# Substitutions in a minibinder against a Tistrella PqqD family protein

The binder covers a surface made of β-strands and adjoining loops on a PqqD family protein from Tistrella. Aliphatic side chains, a methionine and a tyrosine lie along these strands, with acidic residues close by. All structures and binding effects described here are predictions, not experimental findings.

Target sequence: MTQPAPASSVLSPETLVRIRPGILTAEMDGETVLLDAESGAYSALGSTGSRIAALIAEPVSLGDLCRQLTGIYAVDSETCLADVTPFLEGLIGDGLVDVAG

Starting binder, 90 residues: SRVAERVIEIAEEMIDIAIEVLGEVVVEDPDDNSAYIAKSINGIASVAKRILKFAKKVANDPEKEEKLEKLLEILEHLEKLLKELVKALQ

Folding the sequences together gives this model.
Amino acid sequence: MTQPAPASSVLSPETLVRIRPGILTAEMDGETVLLDAESGAYSALGSTGSRIAALIAEPVSLGDLCRQLTGIYAVDSETCLADVTPFLEGLIGDGLVDVAG
Amino acid sequence: SRVAERVIEIAEEMIDIAIEVLGEVVVEDPDDNSAYIAKSINGIASVAKRILKFAKKVANDPEKEEKLEKLLEILEHLEKLLKELVKALQ
Repeated sequence: MTQPAPASSVLSPETLVRIRPGILTAEMDGETVLLDAESGAYSALGSTGSRIAALIAEPVSLGDLCRQLTGIYAVDSETCLADVTPFLEGLIGDGLVDVAG
Repeated sequence: SRVAERVIEIAEEMIDIAIEVLGEVVVEDPDDNSAYIAKSINGIASVAKRILKFAKKVANDPEKEEKLEKLLEILEHLEKLLKELVKALQ
């Protein structure tokens, strides 16, 4: 049984996330770049980040995201949530990913 | 390939435009609106640079042509936005 996310985290397994509408995505063999052309916010994602970006093109909960990722990678769901949360928090902070309600 | 050559051409033009315009903004004492627009231009140029590097790497790989066609559409969209942002700085 894992503890809840730290108090500084706004994400929970029920939280829906998606790439914000209007964010440009460009995929190039194992890399994805995200751009908010209006703000200039930019992120270059490696292979795992590219997979996550594809999975959150439509709203998905962190729990469902991790169920999909554990089907692809040899990782348990608790480790997946712990790794994905700070990754998504970074993209949310850059304005590239929305918390969808 | 022809698609790769087109991608490279557009990306290089966009990067050249961005360098020239951003050099002008840096030299001047920009207001808040100009600084905001310059950040957008820099983001577009950053994407163009990544796409340029990829296109040069796979220019002669026929298995990458479909991906290059998708990236060309993205670059054409960004080129239009870039030109609009440059006009906004004038």

The binder meets this surface with helices 2 and 3. From helix 2, V47 rests on target V33, L35 and Y42, R50 pairs with target E31, and I51 and F54 cover target M28. From helix 3, L71 also reaches target M28, while I74 and L78 lie against target L24.

## Design 1: V47R

The V47R variant is predicted to bind the target worse than the starting design. Arginine keeps contact with target Y42 and reaches A44, but gives up V33 and L35. Although binder I74 picks up target V33, a long, charged side chain seems a poor replacement for valine on this nonpolar patch. V47 stays.

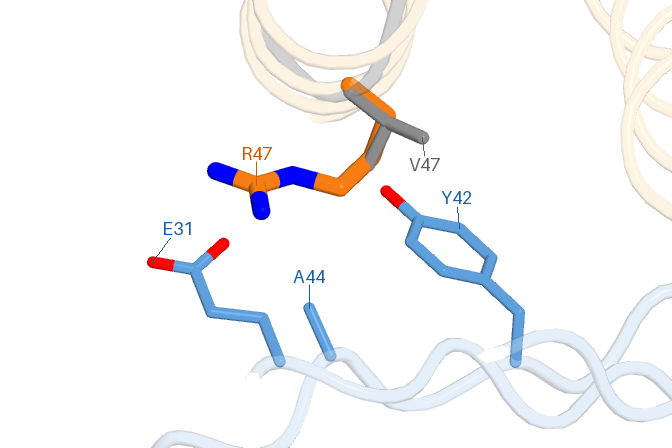
V47R near target E31, Y42 and A44, with the old binder laid onto the new pose, the old side chain gray, the new one orange and target residues blue. Only one of the repeated predictions is pictured each time, with dashes for its possible hydrogen bonds; the discussion ignores those that don't recur across predictions.

## Design 2: L81K

The predicted effect of L81K on binding is neutral. On helix 3, leucine only grazes target A37, whereas lysine forms a salt bridge with target E38. Such a pair may gain little if water already solvates both charges well. The starting design remains the running best.

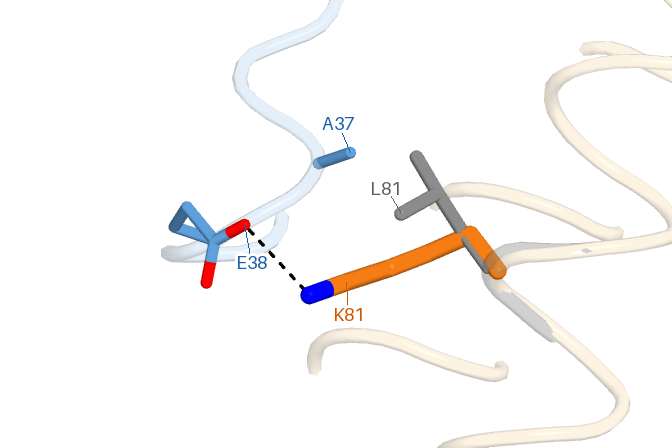
L81K with target A37 and E38.

## Design 3: F54Y

When F54Y is introduced into the running best, predicted binding improves. The ring still lies against target M28 and D29, and tyrosine adds a hydrogen bond to D29. Its hydroxyl probably helps by giving the acidic loop a polar partner at no cost in packing. F54Y is carried forward.

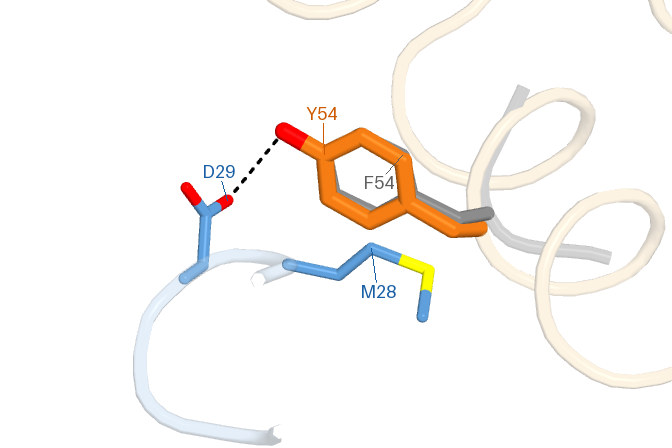
F54Y with target M28 and D29.

## Design 4: R50K

Once R50K is in the sequence, affinity is expected to be lower. Lysine preserves the salt bridge to target E31, but loses arginine's contact with target V33 and hydrogen bond to target Y42. Binder K67 also trades its salt bridge with target D29 for contact with E27. In this pose, the broad guanidinium group apparently supplies more than charge, and R50 stays.

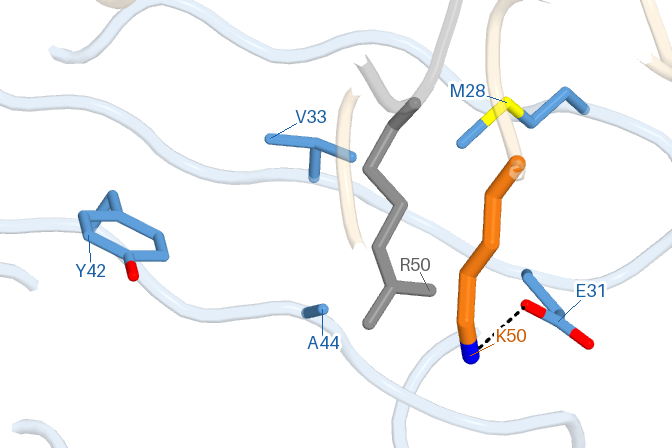
R50K among target M28, E31, V33, Y42 and A44.

## Design 5: L78F

The L78F variant is predicted to bind far worse. On helix 3, phenylalanine keeps leucine's contact with target L24 and adds L35, so the contacts do not explain the drop. The rigid ring may be hard to accommodate here. L78 is retained.

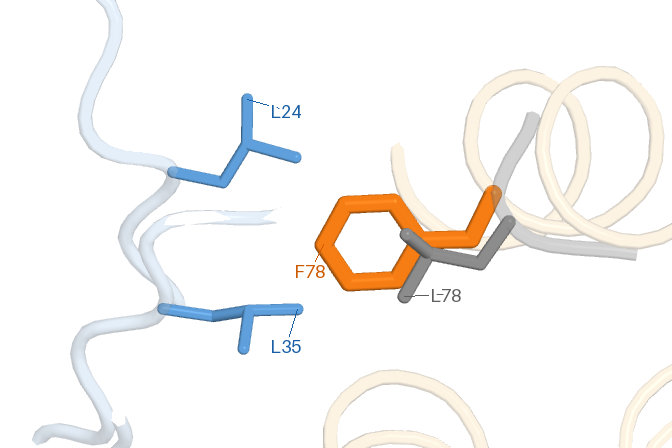
L78F with target L24 and L35.

## Design 6: K64H/I74E

The computed effect of K64H/I74E on binding is strongly negative. Histidine loses the salt bridge from binder K64 to target D29, and glutamate merely brushes target L24 and T25, where I74 sat against L24 and A26. Target D29 also loses its bonds to binder Y54 and K67, though it gains K57 as a partner. A carboxylate on a nonpolar surface is a likely cost, but either substitution could contribute. Neither is kept.

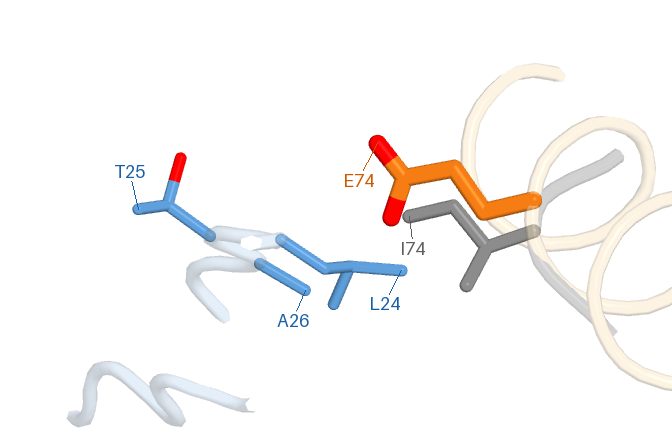
I74E with target L24, T25 and A26.

## Design 7: Y54M

When Y54M enters the running best, predicted binding declines sharply. Tyrosine covers target M28 and D29 and hydrogen-bonds to the latter, but the methionine variant cannot be placed reliably on the target. Since phenylalanine supports a complex without that bond, the missing flat ring is the likelier problem. Y54 stays.

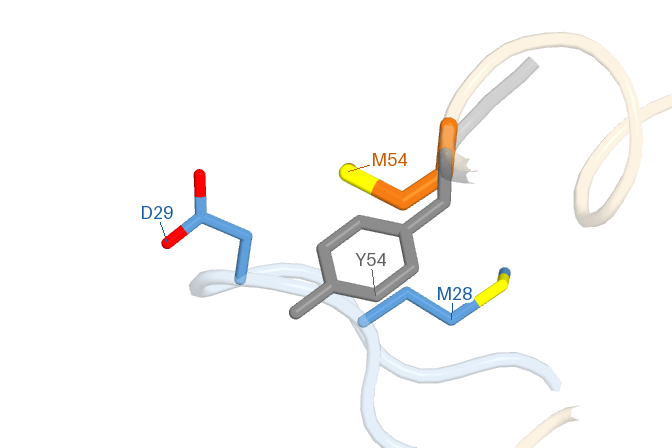
Y54M with target M28 and D29.

## Design 8: S40G/L71A

With S40G/L71A in the sequence, affinity is predicted to be higher. Both positions give up contacts: glycine loses serine's hydrogen bonds to the backbone of target A37 and E38, and alanine only skims target A26 and M28, where leucine pressed on M28.

The binder shifts, however. Its I44 now lies against target Y42 and makes a backbone hydrogen bond to it, and its K57 pairs with target D29. In exchange, binder K39, S46 and V47 let go of target G40, Y42 and L35, respectively. Smaller side chains may let the helices settle into a better position, though their separate roles are unknown. Both substitutions are carried forward.

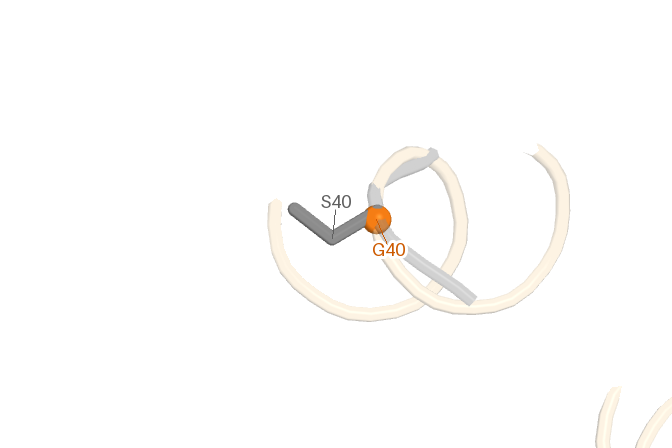
S40G, with the old binder laid onto the new pose.

## Design 9: E73M/I74N

The E73M/I74N variant is modelled as binding far worse, and its position on the target is uncertain. In the running best, binder E73 touches target L24, while I74 nestles among target L24, T25, A26, V33 and L35. A polar amide in that largely hydrophobic site is the natural suspect, although E73M cannot be excluded. Both are dropped.

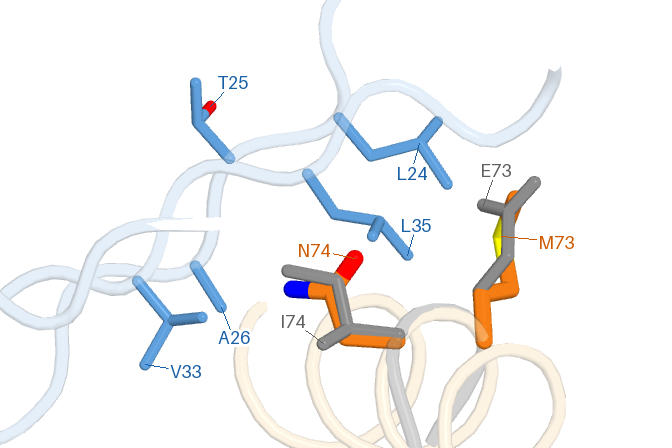
E73M/I74N laid onto the earlier design's pose, with target L24, T25, A26, V33 and L35.

## Design 10: V47I/K67V

The predicted effect of V47I/K67V is strongly negative. Isoleucine touches target V33 and Y42 just as valine does, while K67V removes a salt bridge to target E27. The backbone hydrogen bond from binder I44 to target Y42 also disappears, as do the contacts of binder K70 and I74 with target A26 and L35, respectively. Extra bulk, lost charge or both may unseat the helices. The running best is unchanged.

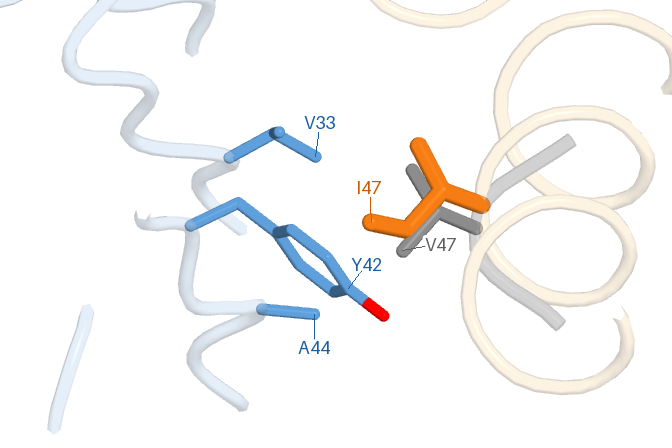
V47I with target V33, Y42 and A44.

## Design 11: Y54W/K67S

When Y54W/K67S is introduced, modelled binding falls steeply. Tryptophan still covers target M28 and D29, but serine loses lysine's salt bridge to target E27, and the pose shifts. That bridge is also missing in design 10, which suggests it matters, but the larger ring could equally be responsible here. Neither substitution is kept.

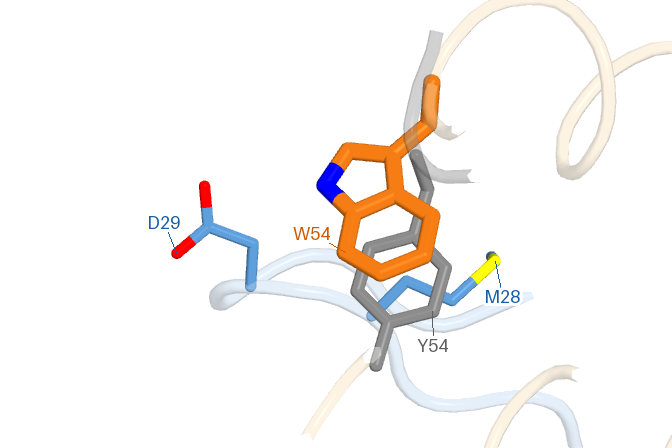
Y54W with target M28 and D29.

## Design 12: G40A/K70D

Once G40A/K70D is in place, expected affinity is much lower. Aspartate loses lysine's contact with target A26 and adds negative charge opposite an acidic surface. Alanine, like the glycine it replaces, hardly reaches the target, yet binder I44 and L78 both stop packing against target Y42. Repulsion or the added methyl group could be disturbing the fit. Both are discarded.

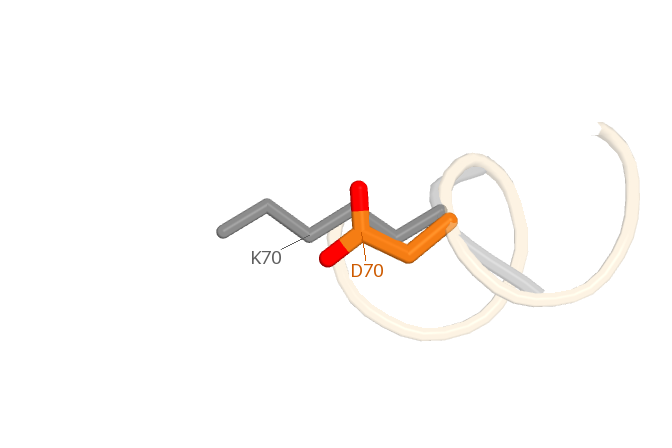
K70D, with the old binder laid onto the new pose.

## Design 13: P30L/L81M

The P30L/L81M variant is predicted to bind better. Binder L81 only grazes target G40, whereas flexible methionine settles against target G40 and Y42. Binder position 30 lies in a loop and makes no lasting target contact as either residue. The added packing is the visible explanation, but an indirect effect of the loop remains possible. Both are carried forward.

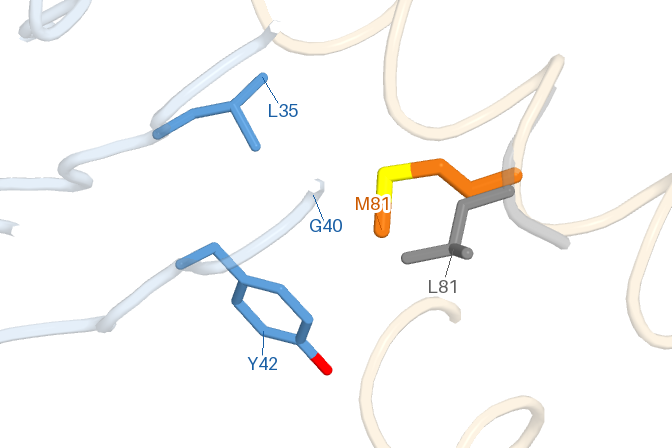
L81M with target L35, G40 and Y42.

## Design 14: E73R/M81Q

The modelled effect of E73R/M81Q on binding is neutral. Arginine rests on target L24 as glutamate does, suggesting that this contact depends little on charge. Glutamine leaves target Y42 but stays against target G40 and hydrogen-bonds to its backbone, perhaps an even trade. Binder K57 also stops packing against target D29. The running best stands.

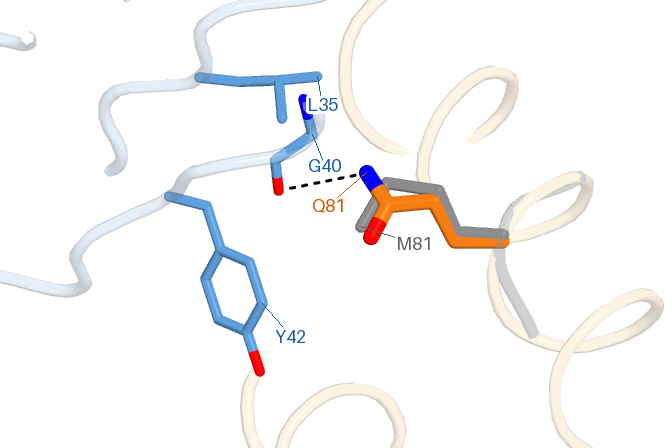
M81Q with target L35, G40 and Y42.

## Design 15: G40M/H77W

When G40M/H77W is added to the running best, predicted binding declines severely, and no dependable complex emerges. Beforehand, binder G40 just reaches target Y42, and H77 lies against target L35 and A37. Both replacements are much larger, so crowding at either site is plausible. Neither is retained.

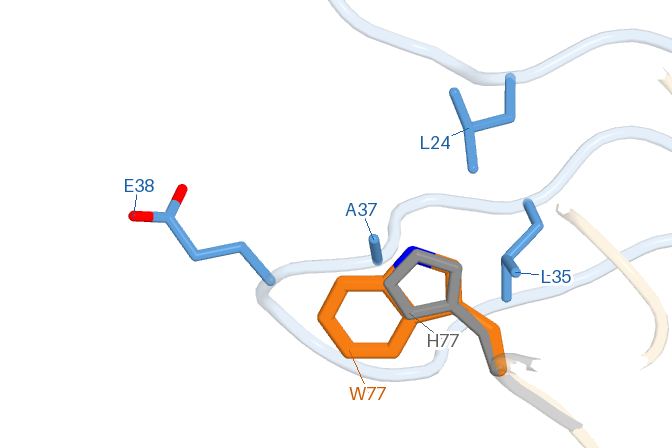
H77W laid onto the earlier design's pose, with target L24, L35, A37 and E38.

## Design 16: R50V/K70F

Once R50V/K70F is in the sequence, computed affinity is far lower, with no well-defined binding position. Valine cannot replace arginine's salt bridge to target E31, and phenylalanine puts a ring where lysine lay against target A26. Removing positive charges that face an acidic target probably hurts, though the substitutions cannot be judged separately. Both are dropped.

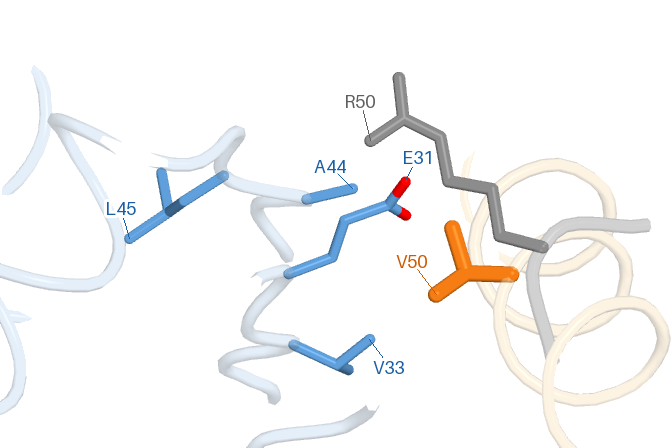
R50V with target E31, V33, A44 and L45.

## Design 17: R50K

The R50K variant is predicted to bind about as well as the running best. Arginine and lysine each form a salt bridge with target E31. In design 4, arginine also had contacts with target V33 and Y42 to lose; here it lacks them, which probably explains why lysine now suffices. R50 is retained.

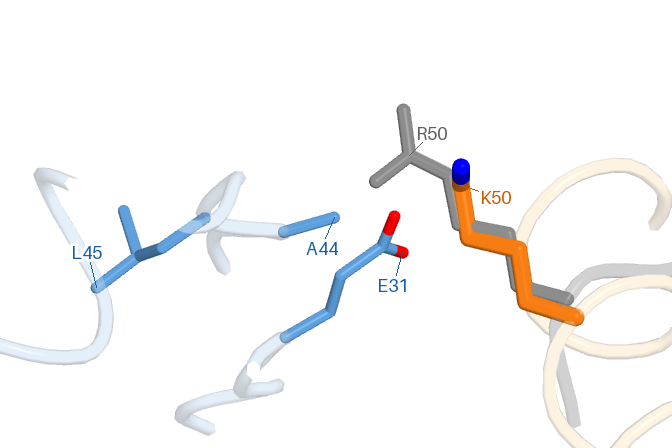
R50K with target E31, A44 and L45.

## The best design: P30L/S40G/F54Y/L71A/L81M

Design 13 is the best overall. It is predicted to bind far better than the starting design, and its interface is modelled with confidence.

Final sequence: SRVAERVIEIAEEMIDIAIEVLGEVVVEDLDDNSAYIAKGINGIASVAKRILKYAKKVANDPEKEEKLEKALEILEHLEKMLKELVKALQ

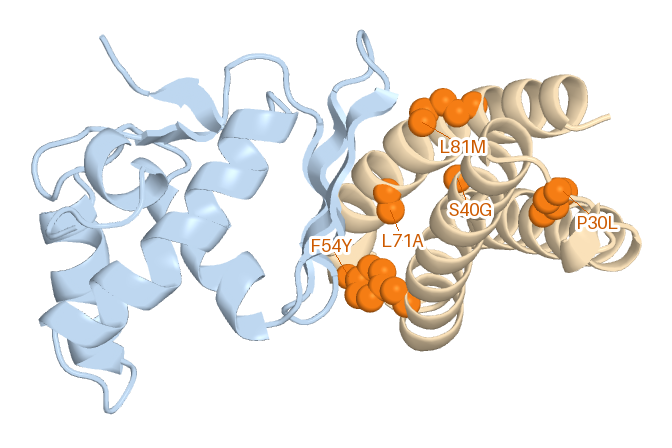
The final complex, with the target pale blue, the binder pale orange and the side chains that differ from the start as orange spheres.

## What this target wants from a binder

The predictions favor a closely fitted hydrophobic center. Binder I74 sits on the patch around target L24, V33 and L35, with V47 against target V33 and Y42, and I51 against target M28. Binder I44, L78 and M81 gather around target Y42, with I44 adding a backbone hydrogen bond, while H77 covers target L35 and A37.

Around that center, they favor an aromatic ring at binder position 54, with tyrosine the best tried, although its hydrogen bond to target D29 is absent from the final complex. They also favor positive side chains facing the acids: binder R50, or lysine in the final pose, opposite target E31, and binder K57 opposite target D29. Small residues at binder positions 40 and 71 are favored as a pair, while positions 73 and 81 appear more permissive.

In the binder, the predictions argue against arginine at 47, methionine at 54 and phenylalanine at 78. Less certainly, because the evidence comes from paired substitutions, they disfavor polar residues at 74, extra bulk at 40 or 77, and removal of the lysines at 67 and 70.